Client: How can a nanobody grip a site where greasy helical side chains sit among acidic residues, beside a strand with backbone groups to satisfy? The target is a HalOD1 output domain-containing protein from Saliphagus.

Target sequence: MDTGEVVRRRIGGAETPTTAVVTAIADVRGVETADVTPLHDSVDPDALNGLFESTSRRSRAGTVTFDHDGHRIELSFDDRMTVEVAALE

Starting nanobody: QVQLQESGGGLVQPGGSLRLSCAASGSISDSYAIGWYRQVPGKERELVATILGSSVKRFADSARGRFTISRGNAKNTVYLQMNNLKPEDTAVYYCWSLNARTLTIETWGQGTQVTVSS

Predicted structure:
């Protein structure tokens, strides 16, 4: 569902996947990033960042999904990485 | 050292389903990505699906919506449920793992044949 509870953003070249996820959750919830539930509760943040570093260039296309803090997180990797956050129902 | 053993391959008709299992020996932390690549003879191995820890899932576009991946808690086992199989899914499916935090300890299984044919 594409409603007002969905945030999509492109991720800048210096921004890590974990920073982008936290920022997107903060935007959806209307809170500061410091108030976002720590990603450690759902995923090892260094491993999440490393997953994109360890992927061979031949397998760059794909979608990573997980749930965190009542939201579905989707990271898409094509030419650029994008993040989508949507509230779970 | 992680060792991987696949099971669940076989012959199935188009539209059918198979469930692949990958059992990992040893302790697998939440930093490990485990999953499946497949290879058609004469082509390079391609991503199918992986899971990082217990809940972070990655899929190739060709697998989205038809395949699911999950991790069993008790046995360090990863399952790939493949539904609505097509002849194009015919391949050797390899279990694969990597410590994604350190980018080390990459391991491949021996492979299991999946054949989709009437």
């Amino acid at each position: 569902m594409d409603t007002g509870e969905v945030v999509r953003r492109r991720i800048g070249g210096a921004e890590t996947p974990t920073t982008a996820v936290v920022t997107a959750i903060a935007d959806v919830r209307g809170v500061e990033t410091a108030d976002v539930t720590p990603l450690h509760d759902s995923v090892d943040p260094d491993a999440l960042n490393g997953l994109f570093e360890s992927t061979s260039r031949r397998s760059r296309a794909g979608t990573v999904t997980f749930d965190h803090d009542g939201h579905r997180i989707e990271l898409s990797f094509d030419d650029r990485m994008t993040v989508e956050v949507a509230a779970l129902e | 050292q992680v060792q991987l053993q696949e099971s669940g391959g076989g012959l199935v008709q188009p539209g059918g389903s198979l469930r692949l299992s990958c059992a990992a020996s040893g302790s697998i932390s939440d930093s490990y990505a485990i999953g499946w690549y497949r290879q058609v003879p004469g082509k390079e191995r391609e991503l199918v699906a992986t899971i990082l820890g217990s809940s972070v899932k990655r899929f190739a576009d060709s697998a989205r919506g038809r395949f699911t991946i999950s991790r069993g808690n008790a046995k360090n086992t990863v399952y790939l449920q493949m539904n609505n199989l097509k002849p194009e899914d015919t391949a050797v499916y390899y279990c694969w793992s990597l410590n994604a935090r350190t980018l080390t300890i990459e391991t491949w299984g021996q492979g299991t044949q999946v054949t989709v044919s009437s």

Consultant: It has to match each kind of chemistry in one pose. All structures and binding effects here come from computation, not measurement. Numbering runs sequentially along each chain, with no antibody scheme.

Client: Take the nanobody edits I28L/K57F. Ile28 in CDR1 has no steady contact, while Lys57 in CDR2 pairs its backbone with target Thr65.

Consultant: Predicted affinity falls sharply, and no reliable pose emerges. Either edit could be responsible.

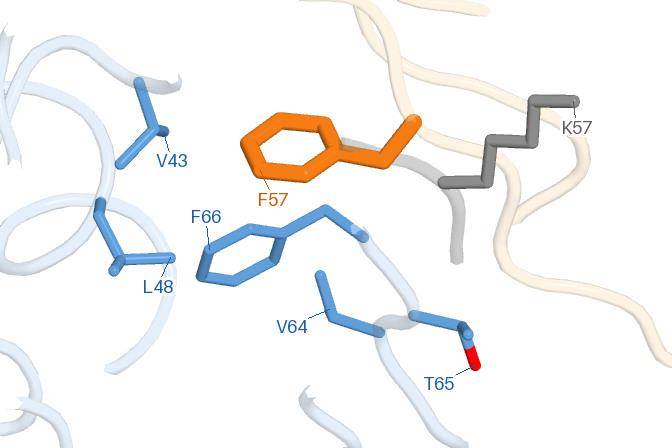
K57F near target Val64, Thr65 and Phe66, with the old side chain gray, the new one orange and target residues blue. Only one of the repeated predictions is pictured each time, with dashes for its possible hydrogen bonds; the text counts only contacts that most of the models share.

Client: What about F59E/A100V? Phe59 in CDR2 makes a backbone hydrogen bond with target Thr63, and Ala100 in CDR3 rests on target Ala47.

Consultant: The modelled interaction gets much weaker, with no dependable pose. The added charge or the added bulk might be at fault.

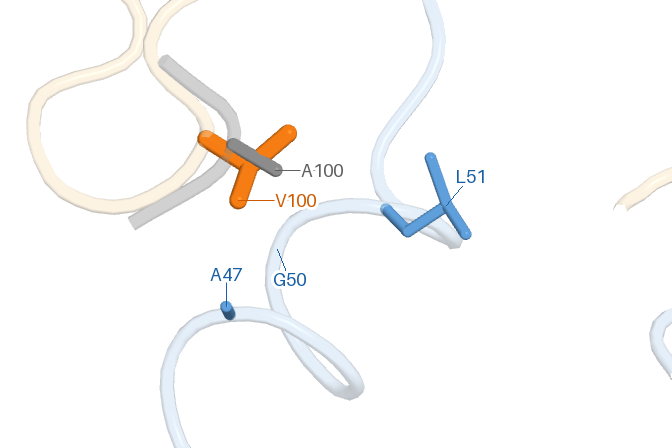
A100V beside target Ala47, Gly50 and Leu51.

Client: And K57T alone, at the backbone pairing with target Thr65?

Consultant: Predicted affinity drops steeply and the pose becomes uncertain. Threonine usually suits strands and keeps the same backbone groups, so the contacts don't explain this.

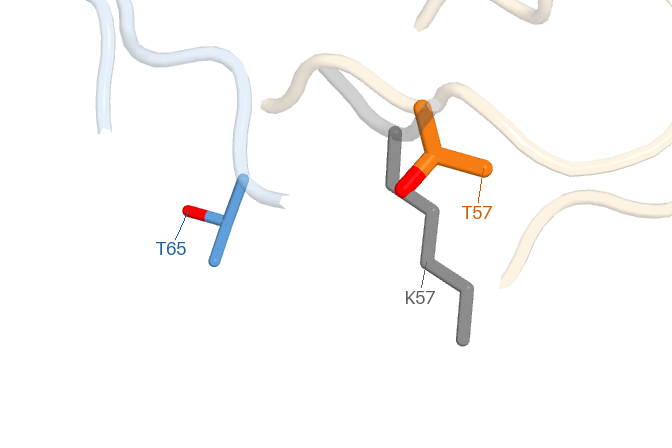
K57T beside target Thr65.

Client: R58L/E106Q? The nanobody's Arg58, in CDR2, lies against target Thr55 and Val64, hydrogen bonding to Thr55 and the Ser59 backbone. Glu106 in CDR3 has no steady partner.

Consultant: The modelled interaction gets much stronger, making this the current lead. Leu58 nestles against target Leu51, Thr55 and Val64, Gln106 hydrogen bonds to the target's Arg58, and framework Leu47 reaches target Ser59. Leucine plausibly suits that largely nonpolar patch, though this variant can't divide the credit.

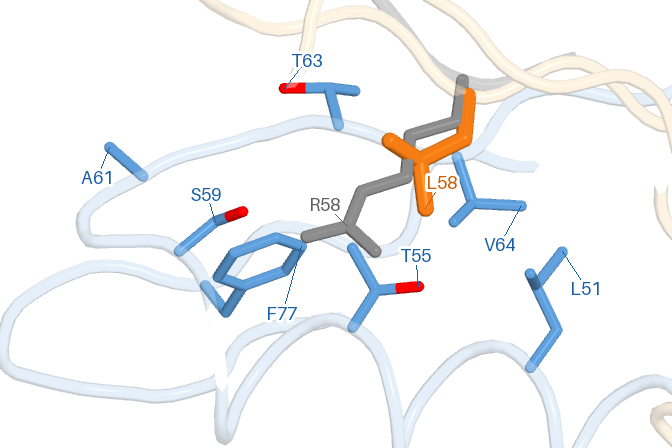
R58L among target Leu51, Thr55, Val64 and Phe77.

Client: From there, L58G/R101W? Leu58 covers that patch, and Arg101 in CDR3 forms salt bridges with target Asp44 and Asp46.

Consultant: Predicted affinity falls a long way, leaving no credible pose. Glycine removes the packing side chain and tryptophan removes the charge; either could matter.

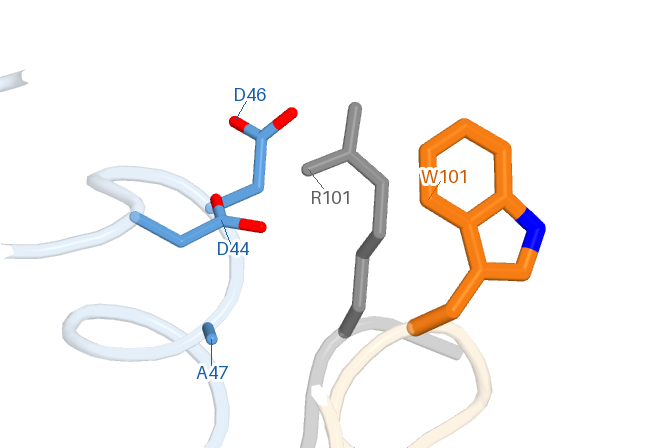
R101W near target Asp44, Asp46 and Ala47, overlaid on the earlier pose.

Client: And L58Y/R101E, replacing the same packing leucine and salt-bridging arginine?

Consultant: The modelled interaction is far weaker, without a trustworthy pose. Glutamate may repel the aspartates, and tyrosine may fit the patch poorly.

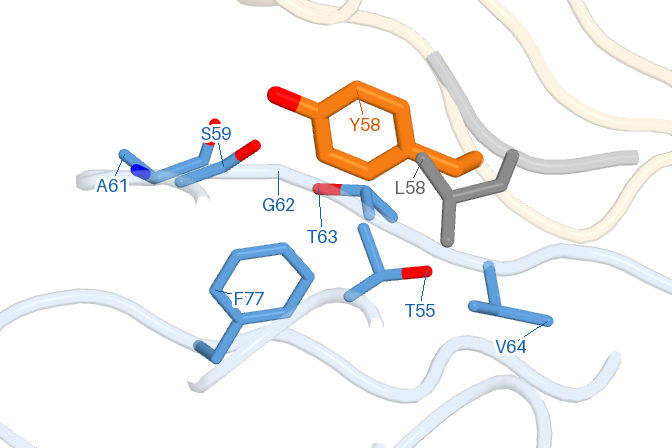
L58Y near target Thr55, Val64 and Phe77, overlaid on the earlier pose.

Client: S55G/K57E? Ser55 in CDR2 only grazes target Ser42, Thr65 and Phe66, while Lys57 pairs with the Thr65 backbone.

Consultant: There is a large fall in predicted affinity, and no settled pose. Glycine could loosen the loop, or glutamate could be unwelcome on an acidic target.

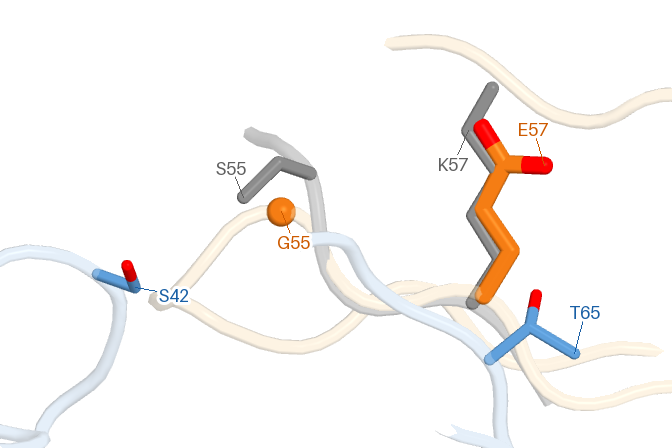
S55G/K57E near target Ser42 and Thr65, overlaid on the earlier pose.

Client: L58F/A100G? Leu58 touches target Leu51, Thr55 and Val64, and Ala100 touches Ala47.

Consultant: The modelled interaction weakens greatly. Phe58 meets target Gly62, Val64 and Phe77, leaving the helix, and Gly100 holds nothing steadily. Framework Asp61 gains a backbone bond to target Ala61, but the nanobody loses its Ser59 contact and Asp46 salt bridge. Poorer helix packing is a possible cause.

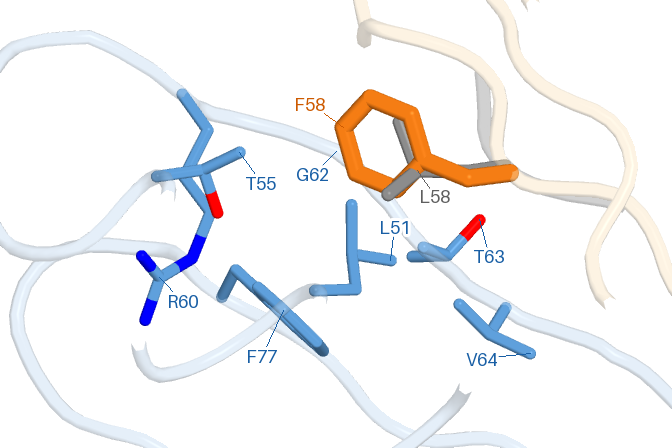
L58F among target Leu51, Gly62, Val64 and Phe77.

Client: What does K57F do alone on the current lead, where Lys57 still pairs with target Thr65?

Consultant: Predicted affinity rises, and this becomes the current lead. The backbone bond persists, and neighbouring Leu58 adds target Thr63 and Phe77. The ring gains no steady contact itself, so it may help seat the strand. Its earlier setback could reflect I28L or the absence of R58L/E106Q.

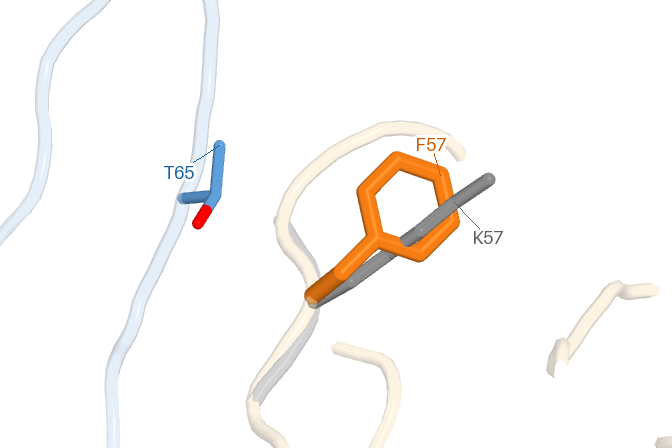
K57F beside target Thr65.

Client: T50A? This CDR2 threonine just brushes target Leu51.

Consultant: Predicted affinity is essentially unchanged, so the current lead stays. Ala50 has no steady contact, and some packing elsewhere on target Asp46, Thr55 and Thr63 lapses, apparently at little cost.

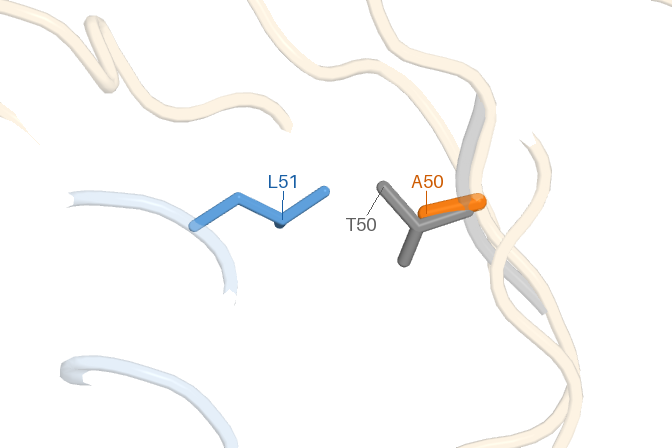
T50A beside target Leu51.

Client: V56Y/L58S? Val56 in CDR2 sits against target Val43 and Phe66, and Leu58 spans Leu51, Thr55, Thr63, Val64 and Phe77.

Consultant: The modelled interaction gets far weaker, and no convincing pose remains. Tyrosine may crowd one nonpolar patch while small, polar serine underfills the other.

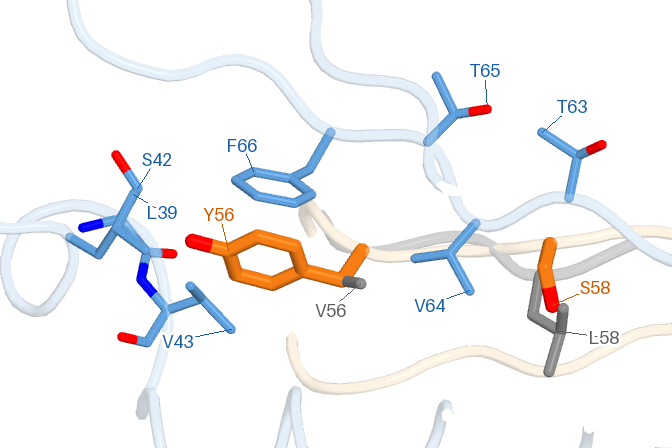
V56Y/L58S near target Val43, Val64 and Phe66, overlaid on the earlier pose.

Client: S55V, where serine skims target Ser42, Thr65 and Phe66?

Consultant: Predicted affinity falls heavily. The pose shifts: Val55 takes target Val43 and Phe66 from Val56, which now pairs with the Thr65 backbone, and Phe57 moves onto Leu51 and Val64. The extra nonpolar residue seems to pull the strand out of register.

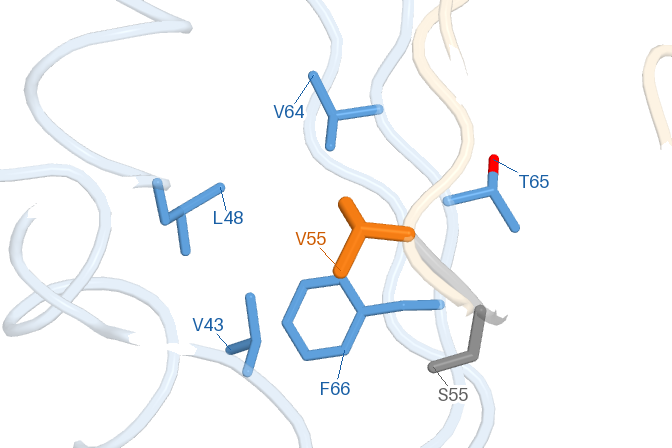
S55V near target Val43, Thr65 and Phe66, with the old binder overlaid on the new pose.

Client: L52Y/R101K? Leu52 in CDR2 leans on target Ala47 and Leu51, and Arg101 bridges to Asp44 and Asp46.

Consultant: A much weaker modelled interaction results, with no reliable pose. Tyrosine may be too large, or lysine may keep the charge without matching arginine's hydrogen-bond geometry.

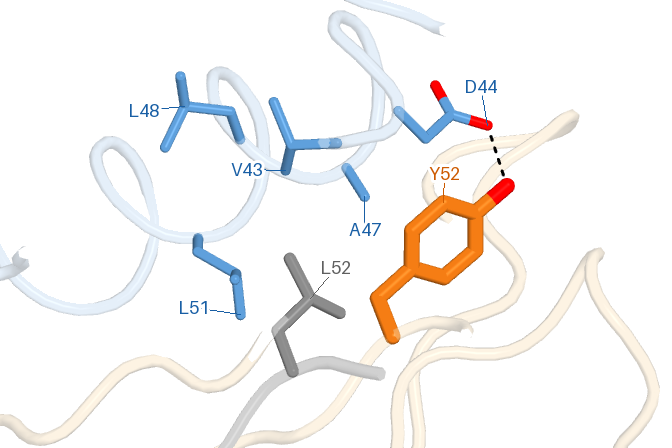
L52Y near target Val43, Ala47 and Leu51.

Client: S55N/I105G? Ser55 lightly touches target Ser42, Thr65 and Phe66, and Ile105 in CDR3 has no steady contact.

Consultant: The modelled interaction gets stronger, and both edits join the current lead. Asn55 only grazes target Thr65 and Phe66, and Gly105 has no steady partner, so contacts don't account for the gain.

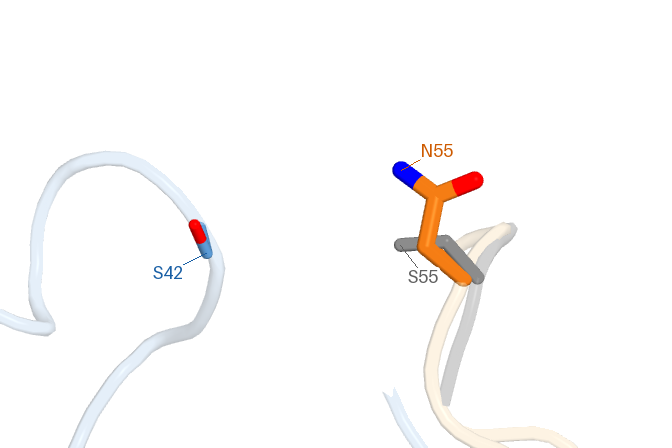
S55N beside target Ser42.

Client: L58R, restoring arginine where leucine spans target Leu51, Thr55, Thr63, Val64 and Phe77?

Consultant: Predicted affinity falls markedly. Arginine hydrogen bonds to target Thr55 and the Ala61 backbone and still touches Val64, but gives up Leu51, Thr63 and Phe77. The nanobody's Leu47 and Leu52 lose packing too. This lone edit suggests that leucine's nonpolar fit outweighs those hydrogen bonds.

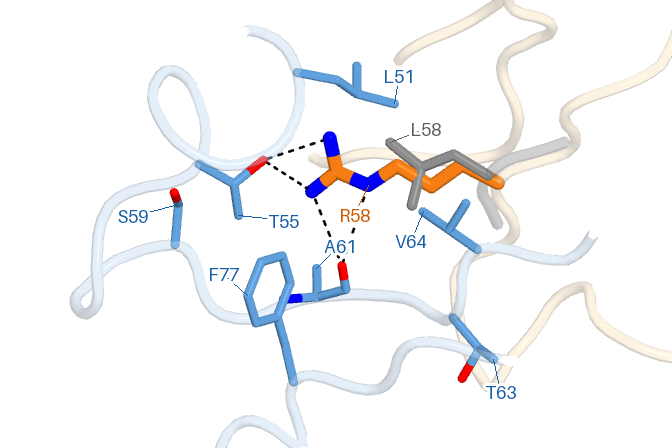
L58R among target Leu51, Thr55, Ala61 and Val64.

Client: L98S/L103N, both in CDR3? Leu98 grazes target Ser54, and Leu103 lies over Gly50.

Consultant: The modelled interaction holds about level, and the edits aren't kept. Ser98 has no steady contact, Asn103 hydrogen bonds to target Ser54, and Ser31 in CDR1 loses its bond to target Asp44. These changes may roughly cancel.

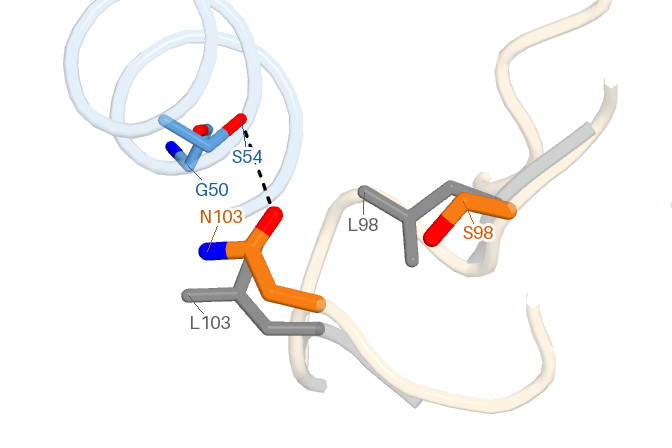
L98S/L103N near target Gly50 and Ser54.

Client: A100I? Ala100 now touches target Ala47 and Leu51.

Consultant: Down goes predicted affinity, by a wide margin. Isoleucine adds target Gly50, but Arg101 leaves Ala47 and Ser31 loses its Asp44 bond. The bulk probably nudges CDR3 away from a close fit.

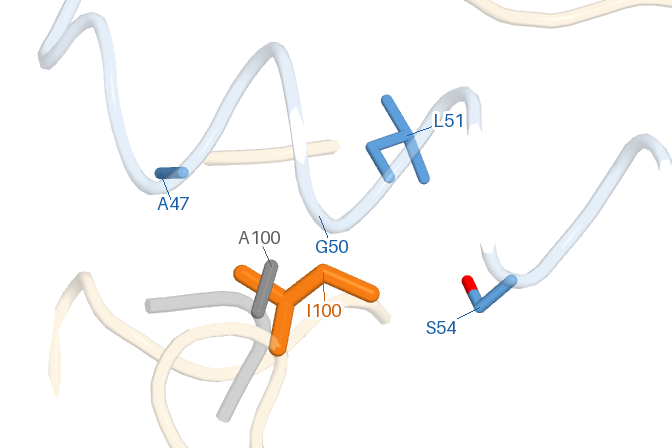
A100I against target Ala47, Gly50 and Leu51.

Client: L52F/F59M? Leu52 rests on target Ala47 and Leu51, and Phe59 pairs with the Thr63 backbone.

Consultant: The modelled interaction weakens substantially. Phe52 adds target Val43 and Met59 keeps the backbone bond, but the nanobody's Ser31 loses Asp44 and its Leu47 loses Thr55. The larger ring may disturb the fit, though methionine could also contribute.

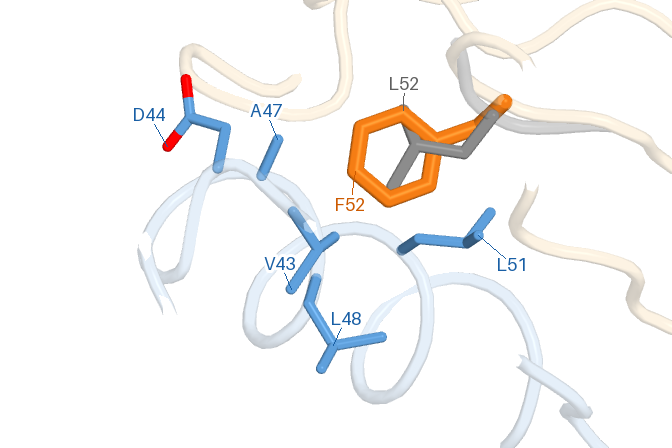
L52F near target Val43, Ala47 and Leu51.

Client: Which design comes out best overall?

Consultant: The one carrying S55N/K57F/R58L/I105G/E106Q. Its predicted affinity is far above the start's, and its interface is modelled with confidence.

Final nanobody: QVQLQESGGGLVQPGGSLRLSCAASGSISDSYAIGWYRQVPGKERELVATILGSNVFLFADSARGRFTISRGNAKNTVYLQMNNLKPEDTAVYYCWSLNARTLTGQTWGQGTQVTVSS

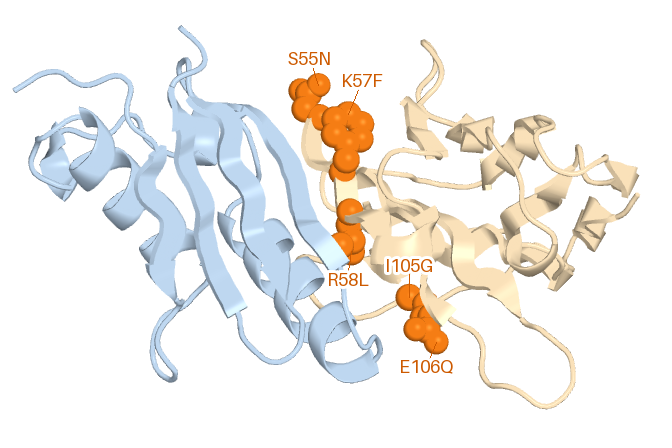
The final complex, with the target pale blue, the binder pale orange and side chains that differ from the start as orange spheres.

Client: So what does this target want from a binder?

Consultant: The predictions favor a CDR2 strand paired with the backbone of target Thr63 and Thr65, with phenylalanine at nanobody position 57. Leucine at 58, covering target Leu51, Thr55, Val64 and Phe77, is especially well supported, as is small Ala100 against the helix.

With less certainty, since they changed only alongside other edits, they favor compact nonpolar Leu52 on target Ala47 and Leu51, Val56 on target Val43 and Phe66, and Arg101 facing Asp44. The nanobody's Arg64 salt bridge to target Glu74 and Gln106 bond to target Arg58 complete the polar rim, though neither is tested alone.

Avoid arginine at nanobody position 58, bulk at 100, valine at 55 and probably threonine at 57, and be wary of aromatics at 52, 56 and 58. Extra contacts don't raise predicted affinity when they come with a disturbed fit.